# Swapping residues in a nanobody against integration host factor

The target is the actinobacterial-type integration host factor of Rhodococcus hoagii.

Target sequence: MALPTLTPEQRAQALEKAAASRRARAALREELKTGKVTFAEVLGRAGTDETVGRAKVLYVLESLPKVGKVTALEILADIGIAETRRMGGLGTNQRRAARTPRLTPTAEGPASVCVSQALSRFGVH

Starting nanobody, numbered sequentially rather than by an antibody scheme: QLQLVESGGGLVQAGGSMRLSCAASRNIDDYNMGWHRQAPGKQRELVAKIFLGYTRYADSVKGRFTISRDNTKNTVYLQMNSLKVEDTAVYYCAALDSETYDDYWGQGTQVTVSS

Modelled complex:
Amino acid sequence: MALPTLTPEQRAQALEKAAASRRARAALREELKTGKVTFAEVLGRAGTDETVGRAKVLYVLESLPKVGKVTALEILADIGIAETRRMGGLGTNQRRAARTPRLTPTAEGPASVCVSQALSRFGVH
Amino acid sequence: QLQLVESGGGLVQAGGSMRLSCAASRNIDDYNMGWHRQAPGKQRELVAKIFLGYTRYADSVKGRFTISRDNTKNTVYLQMNSLKVEDTAVYYCAALDSETYDDYWGQGTQVTVSS
Repeated sequence: MALPTLTPEQRAQALEKAAASRRARAALREELKTGKVTFAEVLGRAGTDETVGRAKVLYVLESLPKVGKVTALEILADIGIAETRRMGGLGTNQRRAARTPRLTPTAEGPASVCVSQALSRFGVH
Repeated sequence: QLQLVESGGGLVQAGGSMRLSCAASRNIDDYNMGWHRQAPGKQRELVAKIFLGYTRYADSVKGRFTISRDNTKNTVYLQMNSLKVEDTAVYYCAALDSETYDDYWGQGTQVTVSS
């Protein structure tokens, strides 16, 4: 059985969807760079906004004012988050809460709280 | 399942030095590795952690303790210098999976600093 071939209209729609996604990512970066939104506000959108949820935490951090690539990487390393972690993946601590008494190295709570605390340690608002 | 085994603890005089080791049962490259301690009657506290070349220390041990790791041996170390009686505690090795945020703990090793 042959795979279906996209029609010219389907190809055009796929290309426009990709372009819109790139524009949404760029707009997010600009809002962060200019201070229109904070990290906490963007984190609050991660569960409902696909562009935010799919964005790497590193991308969002280095889009903040006064945060370059080096500082963003230091923040990730400080809290122990992989460079590949996306915003939609923060805050999940169901496994830890269900299995152990609160003996985790993050006495600070879930990963999303740890990022917020690290931002304070690095003087970022 | 990651297993962690601490060694190197014991009795030492104040002002002395001691090195703790934490052997991991598998590769630790993707784990935030750390040392925690718990003195009698106190809450467990972070002592030092290391991930991707970044280190952080508790204020009470800065300049005296050094965390390091040997990737070829899957081992993390805590070099403790200028030891004080208040450093007396059970020291635990901990690992945090950078992907899942799951943690793993060793059974602990006693460090006793006598005056």

All structures and binding changes here are computed predictions, not experimental observations.

## N32D and T100P

Given N32D and T100P, the binder is predicted to bind worse than the starting design. Its N32, in CDR1, rests against target G80, while T100, in CDR3, only grazes target R85. The variant cannot be placed reliably on the target, so its contacts are unknown. Either the new charge or proline's constraint on the backbone could be responsible, and neither swap is kept.

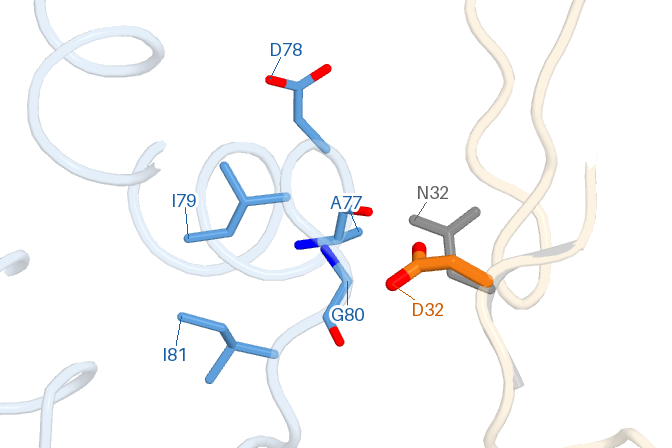
N32D overlaid on the earlier pose near target A77 to I81, with the old side chain gray, the new one orange and target residues blue. Each close-up shows one of several predicted models, with close polar atoms joined by dashes; the text goes by what most predictions agree on, which may be fewer bonds.

## S98M

Introducing S98M lowers the binder's predicted affinity. S98, in CDR3, lies against target A82, and their backbones share a hydrogen bond. Methionine could make that bond too, yet no dependable pose emerges. Such closely paired backbones may leave little room for a long side chain.

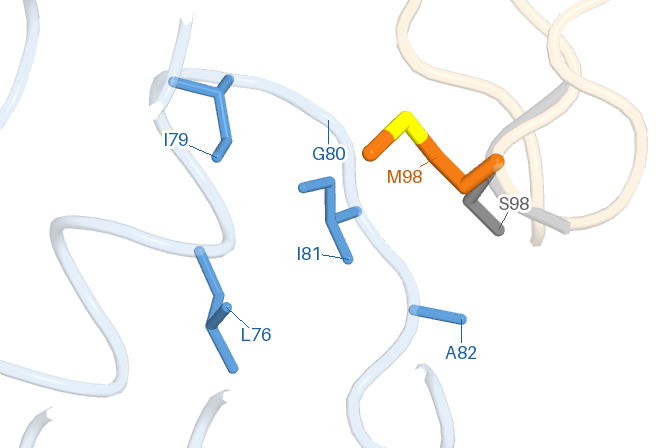
S98M overlaid on the earlier pose, near target G80, I81 and A82.

## T100D

The T100D variant is expected to bind less tightly than the starting design. An aspartate near target R85 might seem attractive, but the original threonine hardly reaches that residue, and the variant's placement is too uncertain to show a salt bridge. The contacts do not explain this loss.

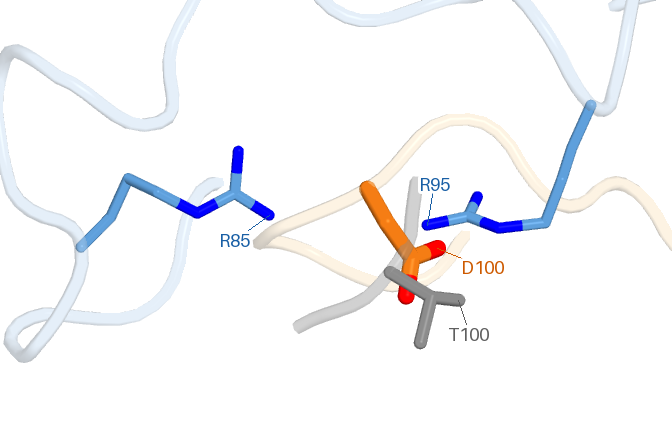
T100D overlaid on the earlier pose, with target R85 and R95.

## S98Q and D102S

With S98Q and D102S, the interface is predicted to be worse than that of the starting design. Binder D102 has no consistent partner, whereas S98 pairs with target A82. No reliable complex emerges. Crowding at position 98 would fit the methionine result, although the effects of the two swaps cannot be separated.

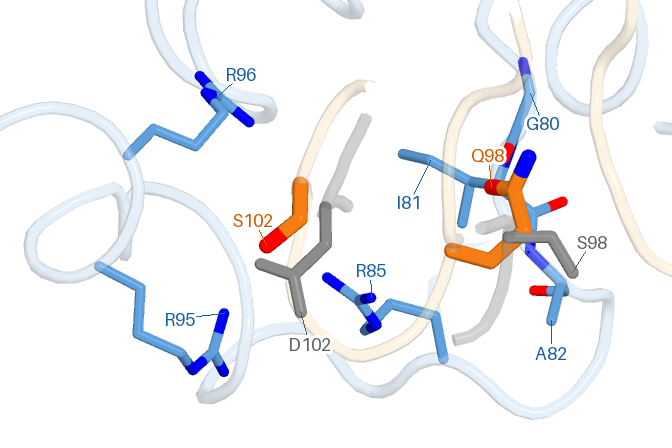
S98Q and D102S overlaid on the earlier pose, near target A82, R85, R95 and R96.

## F51T

Predicted affinity after F51T stands below that of the starting design. The ring of F51, in CDR2, covers target A77 and G80, small residues that let a flat side chain approach the backbone. Threonine, smaller and more polar, probably cannot cover this patch, and the variant finds no clear pose.

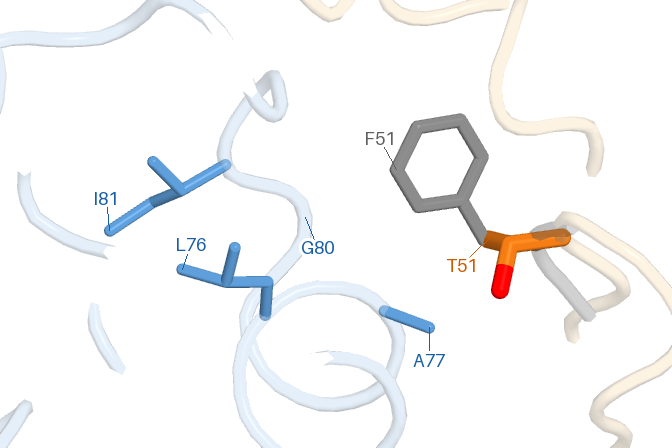
F51T beside target L76, A77, G80 and I81.

## Y54I

If the binder is given Y54I, it is expected to bind worse. Y54, in CDR2, touches target A77, D78 and F122 and hydrogen-bonds to D78. With isoleucine, the binding geometry is uncertain. The swap removes the ring and hydroxyl and adds a branch next to the backbone, any of which might matter.

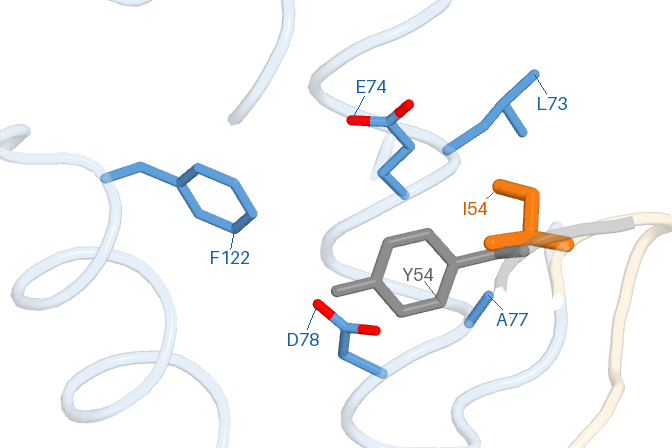
Y54I with target E74, A77, D78 and F122.

## Y101F

Introducing Y101F lowers the computed affinity. Y101, in CDR3, hydrogen-bonds to the backbone of target I79, makes a backbone hydrogen bond with target R96, and nestles against R96, A111 and C114. Phenylalanine lacks only the hydroxyl, yet gives no trustworthy pose, suggesting that a hydrogen-bond donor matters here. The starting design remains the best design so far.

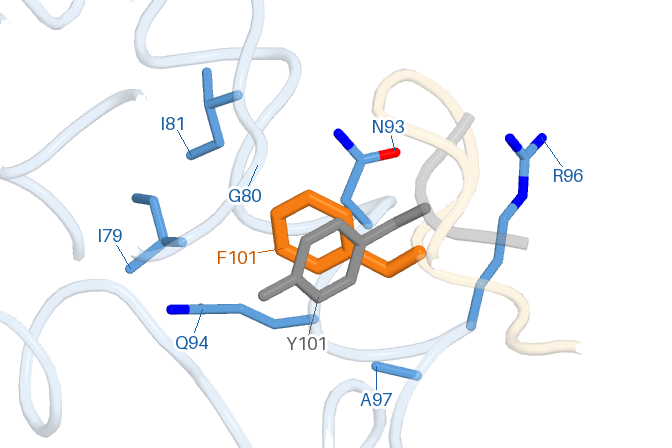
Y101F among target I79, I81, N93 and R96.

## D102R

The D102R variant is predicted to bind more tightly than the best design so far. The aspartate has no lasting contact, while the arginine lies against target R96, and binder L96 gains a contact with target R95. Two positive charges now sit close together, but arginines have broad, flat ends, and the added packing may outweigh the repulsion. D102R is carried forward.

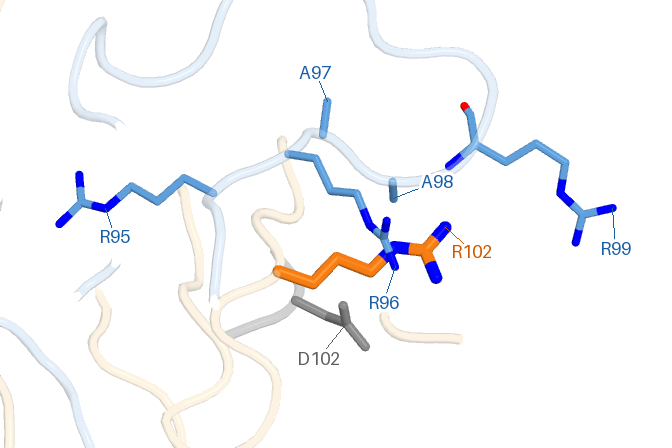
D102R beside target R95 to R99.

## N32A

With N32A, the modelled interface is better than that of the D102R design. In that design, N32 touches target G80 and hydrogen-bonds to the backbone of target A77. Alanine merely brushes G80. Binder R102 also loses its close charge encounter with target R96, and binder Y104 its contact with target A98. Less crowding or repulsion may help, but the contacts offer no clear explanation. N32A is kept.

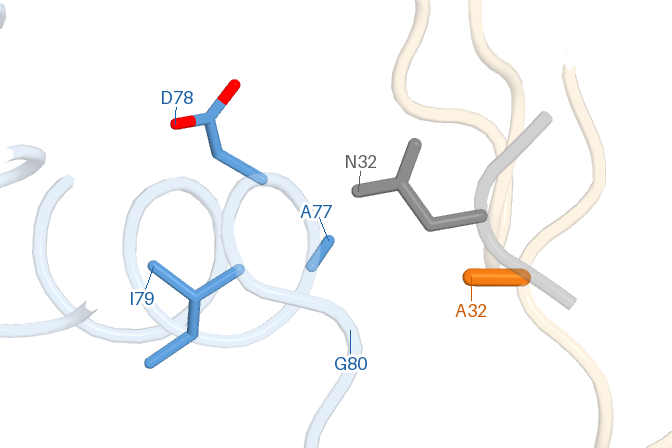
N32A next to target A77, D78, I79 and G80.

## A32R

Predicted affinity after A32R falls far below that of the best design so far. Alanine's light touch on target G80 gives way to a complex that cannot be modelled with confidence. A long, charged side chain plausibly does not fit this close to the target backbone.

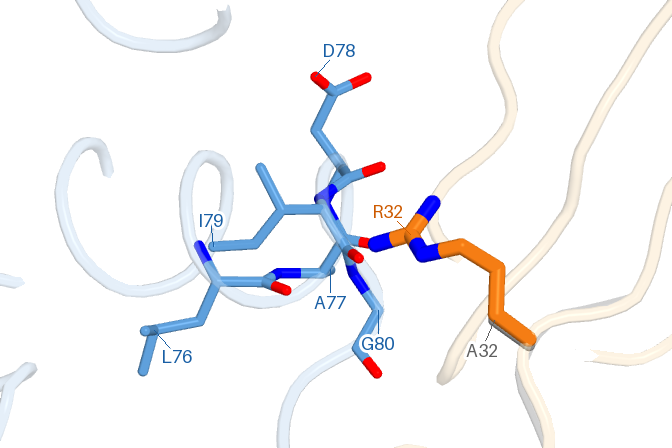
A32R overlaid on the earlier pose, near target L76 to G80.

## K49H and F51I

Given K49H and F51I, the binder is predicted to bind far worse. K49, in CDR2, forms a salt bridge with target D78 and hydrogen-bonds to its backbone, while F51 covers target A77 and G80. The variant has no settled pose. Histidine is shorter than lysine and mostly neutral, and isoleucine has no flat face, so either swap could do the damage.

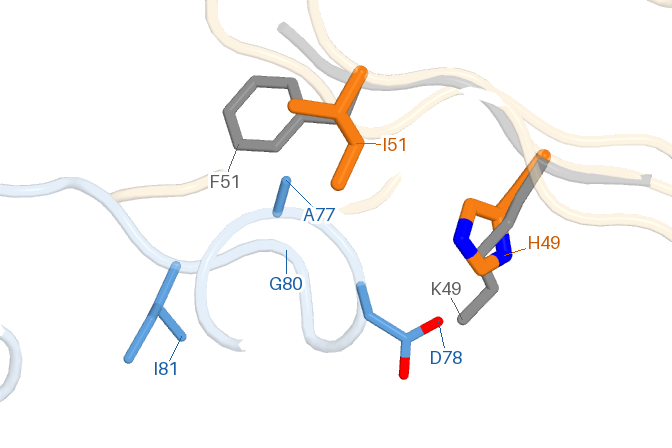
K49H and F51I overlaid on the earlier pose, with target A77, D78 and G80.

## F51Y and D97R

Introducing F51Y and D97R sharply lowers the predicted affinity. Both original residues meet target G80, F51 snugly and D97, in CDR3, only marginally. The new contacts cannot be established. An added hydroxyl or a bulky charge reversal might disturb the fit around this glycine, but the pair does not reveal which.

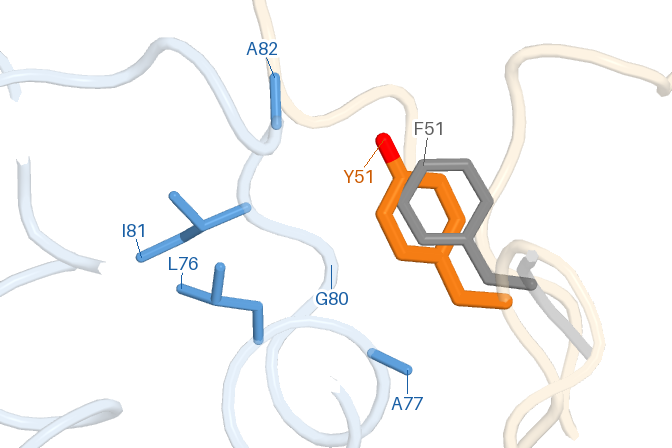
F51Y near target A77, G80, I81 and A82.

## F51V and R56F

The variant with F51V and R56F is expected to bind far less tightly than the best design so far. R56, in CDR2, forms a salt bridge with target D78 and leans on the like-charged target R121. Phenylalanine cannot make that bridge, and valine offers less surface to target A77 and G80. Both losses may contribute, though there is no firm pose to inspect.

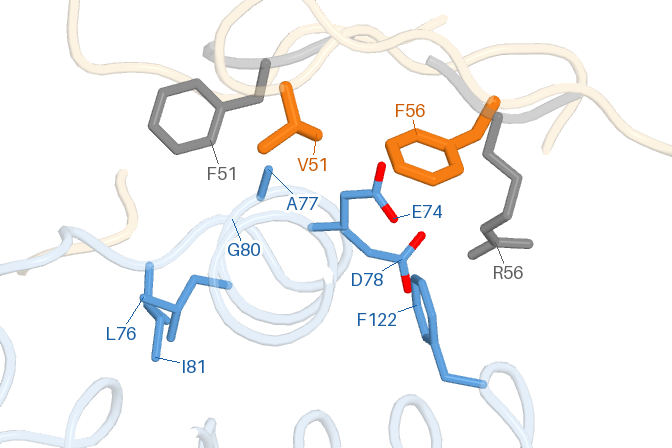
F51V and R56F overlaid on the earlier pose, near target A77, D78, G80 and F122.

## L52K and Y101W

With L52K and Y101W, the interface is predicted to be better than that of the best design so far. Neither residue at position 52, in CDR2, touches the target consistently. Beforehand, Y101 hydrogen-bonds to the backbone of target I79 and contacts target I81, R95, A111 and C114. In a shifted pose, W101 hydrogen-bonds to the backbones of target I79 and G80 and sits among I79, I81, L90, N93, A111 and C114.

The binder's framework residue W105 also gains a contact with target T106, and its K49 is no longer close to target R121. Tryptophan plausibly fills this largely nonpolar pocket better while still offering a donor, but a contribution from L52K cannot be excluded. Both swaps are carried forward.

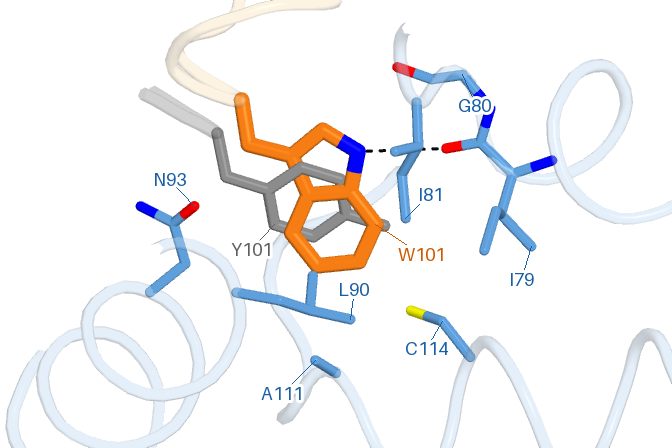
Y101W among target I79, G80, I81, L90, N93, A111 and C114.

## Y54L

Predicted affinity after Y54L stands about level with that of the best design so far. Leucine still touches target A77 and D78 but loses F122 and the hydrogen bond to D78. Binder W101 also stops packing against target I79, and binder W105 against target T106. Tyrosine's extra contacts thus seem dispensable here. Leucine may fit better than isoleucine, although the two are tested in different designs. Y54 stays.

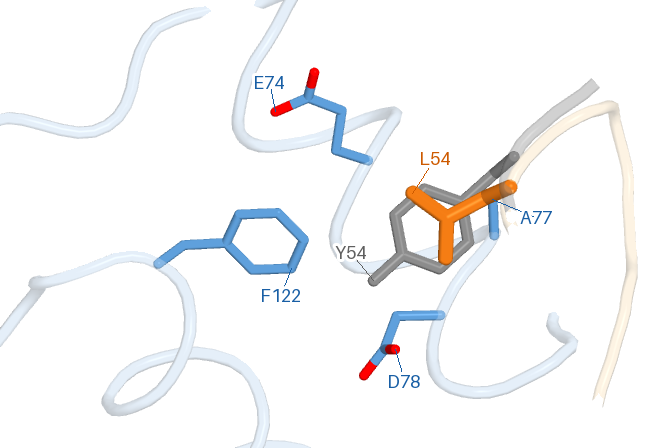
Y54L with target E74, A77, D78 and F122.

## A32R in the W101 design

If this binder is given A32R, it is expected to bind far worse. A32 still only skims target G80, and arginine again leaves the pose undetermined. The shifted interface apparently offers it no more room than before.

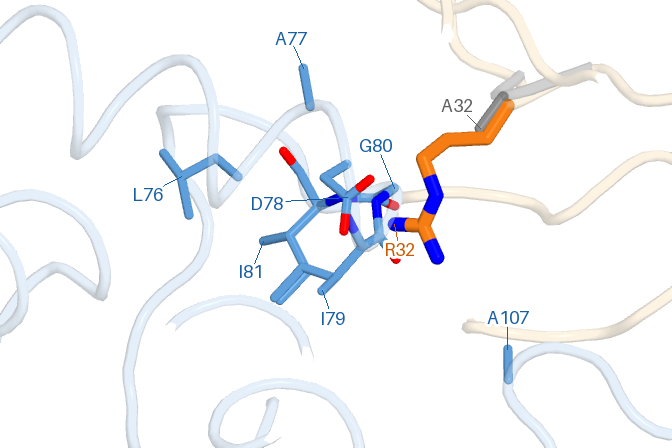
A32R overlaid on the earlier pose, near target A77, G80 and A107.

## S98Y

Introducing S98Y greatly lowers the expected affinity. S98 now fits against target I81 and A82 and retains its backbone bond to A82. Tyrosine yields no convincing arrangement. Together with the methionine and glutamine variants, this points to a size limit.

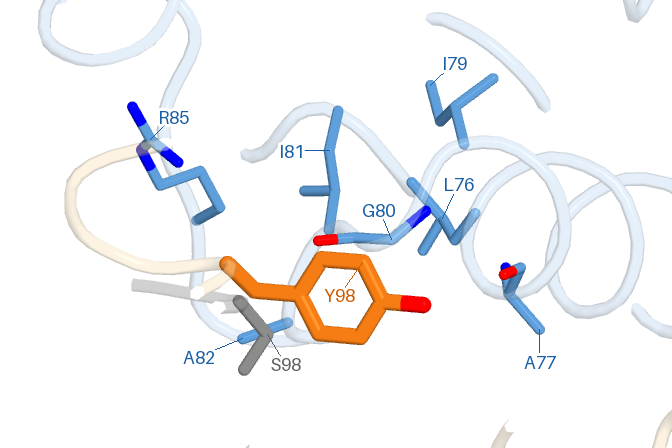
S98Y overlaid on the earlier pose, near target G80, I81, A82 and R85.

## R56S and D103K

The variant with R56S and D103K is predicted to bind far less tightly than the best design so far. In CDR3, D103K turns a like-charge encounter with target E108 into a salt bridge. Serine at 56, however, gives up the salt bridge to target D78 and the contact with target R121.

Binder K49 picks up a bridge to D78 but comes near R121. Binder W101 loses its hydrogen bond to target I79 and its contact with N93, and binder W105 leaves target T106. Losing R56 is a plausible cause, though neither swap is tested alone. Neither is kept.

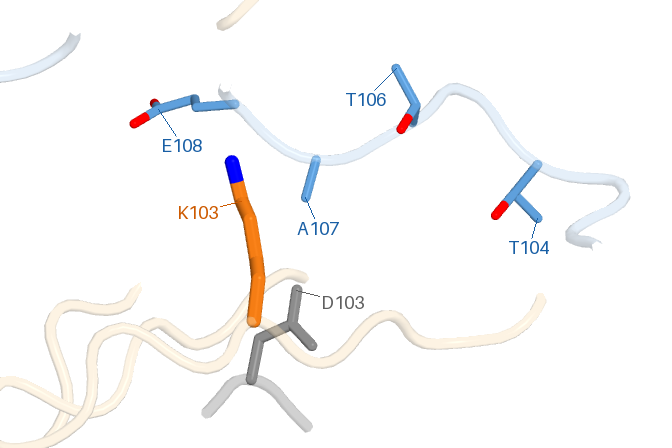
D103K beside target T104, T106, A107 and E108.

## What this target wants from a binder

The best design overall carries N32A, L52K, Y101W and D102R. It is predicted to bind far better than the starting design, with moderate confidence in the modelled interface.

Final sequence: QLQLVESGGGLVQAGGSMRLSCAASRNIDDYAMGWHRQAPGKQRELVAKIFKGYTRYADSVKGRFTISRDNTKNTVYLQMNSLKVEDTAVYYCAALDSETWRDYWGQGTQVTVSS

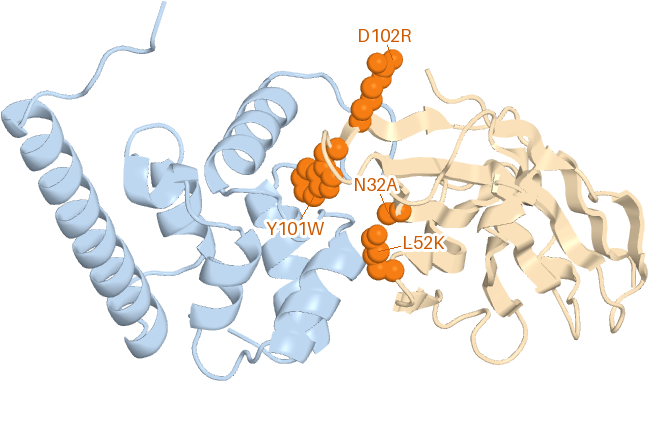
The final complex, with the target pale blue, the binder pale orange and side chains that differ from the start as orange spheres.

The predictions favor a binder that closely follows the target from A77 to A82. In CDR2, they favor phenylalanine at 51 over target A77 and G80, with the positive K49 and R56 engaging target D78, although those two are only ever swapped alongside other residues. Position 54 accepts tyrosine or leucine.

In CDR3, they favor a large aromatic side chain with a hydrogen-bond donor at 101, reaching the pocket lined by target I79, I81, L90, A111 and C114. Tryptophan fills that role in the best design, where it arrives together with K52. Arginine is preferred to aspartate at 102, even though it has no steady contact in the final complex. Where the chains approach closely, small residues do best: alanine at 32 and serine at 98.

The predictions argue against bulk at 32 or 98, replacing F51, aspartate at 100, and removing the donor at 101. Charge matching alone is a poor guide, since a variant that gains a salt bridge to target E108 while losing R56 is still predicted to bind far worse.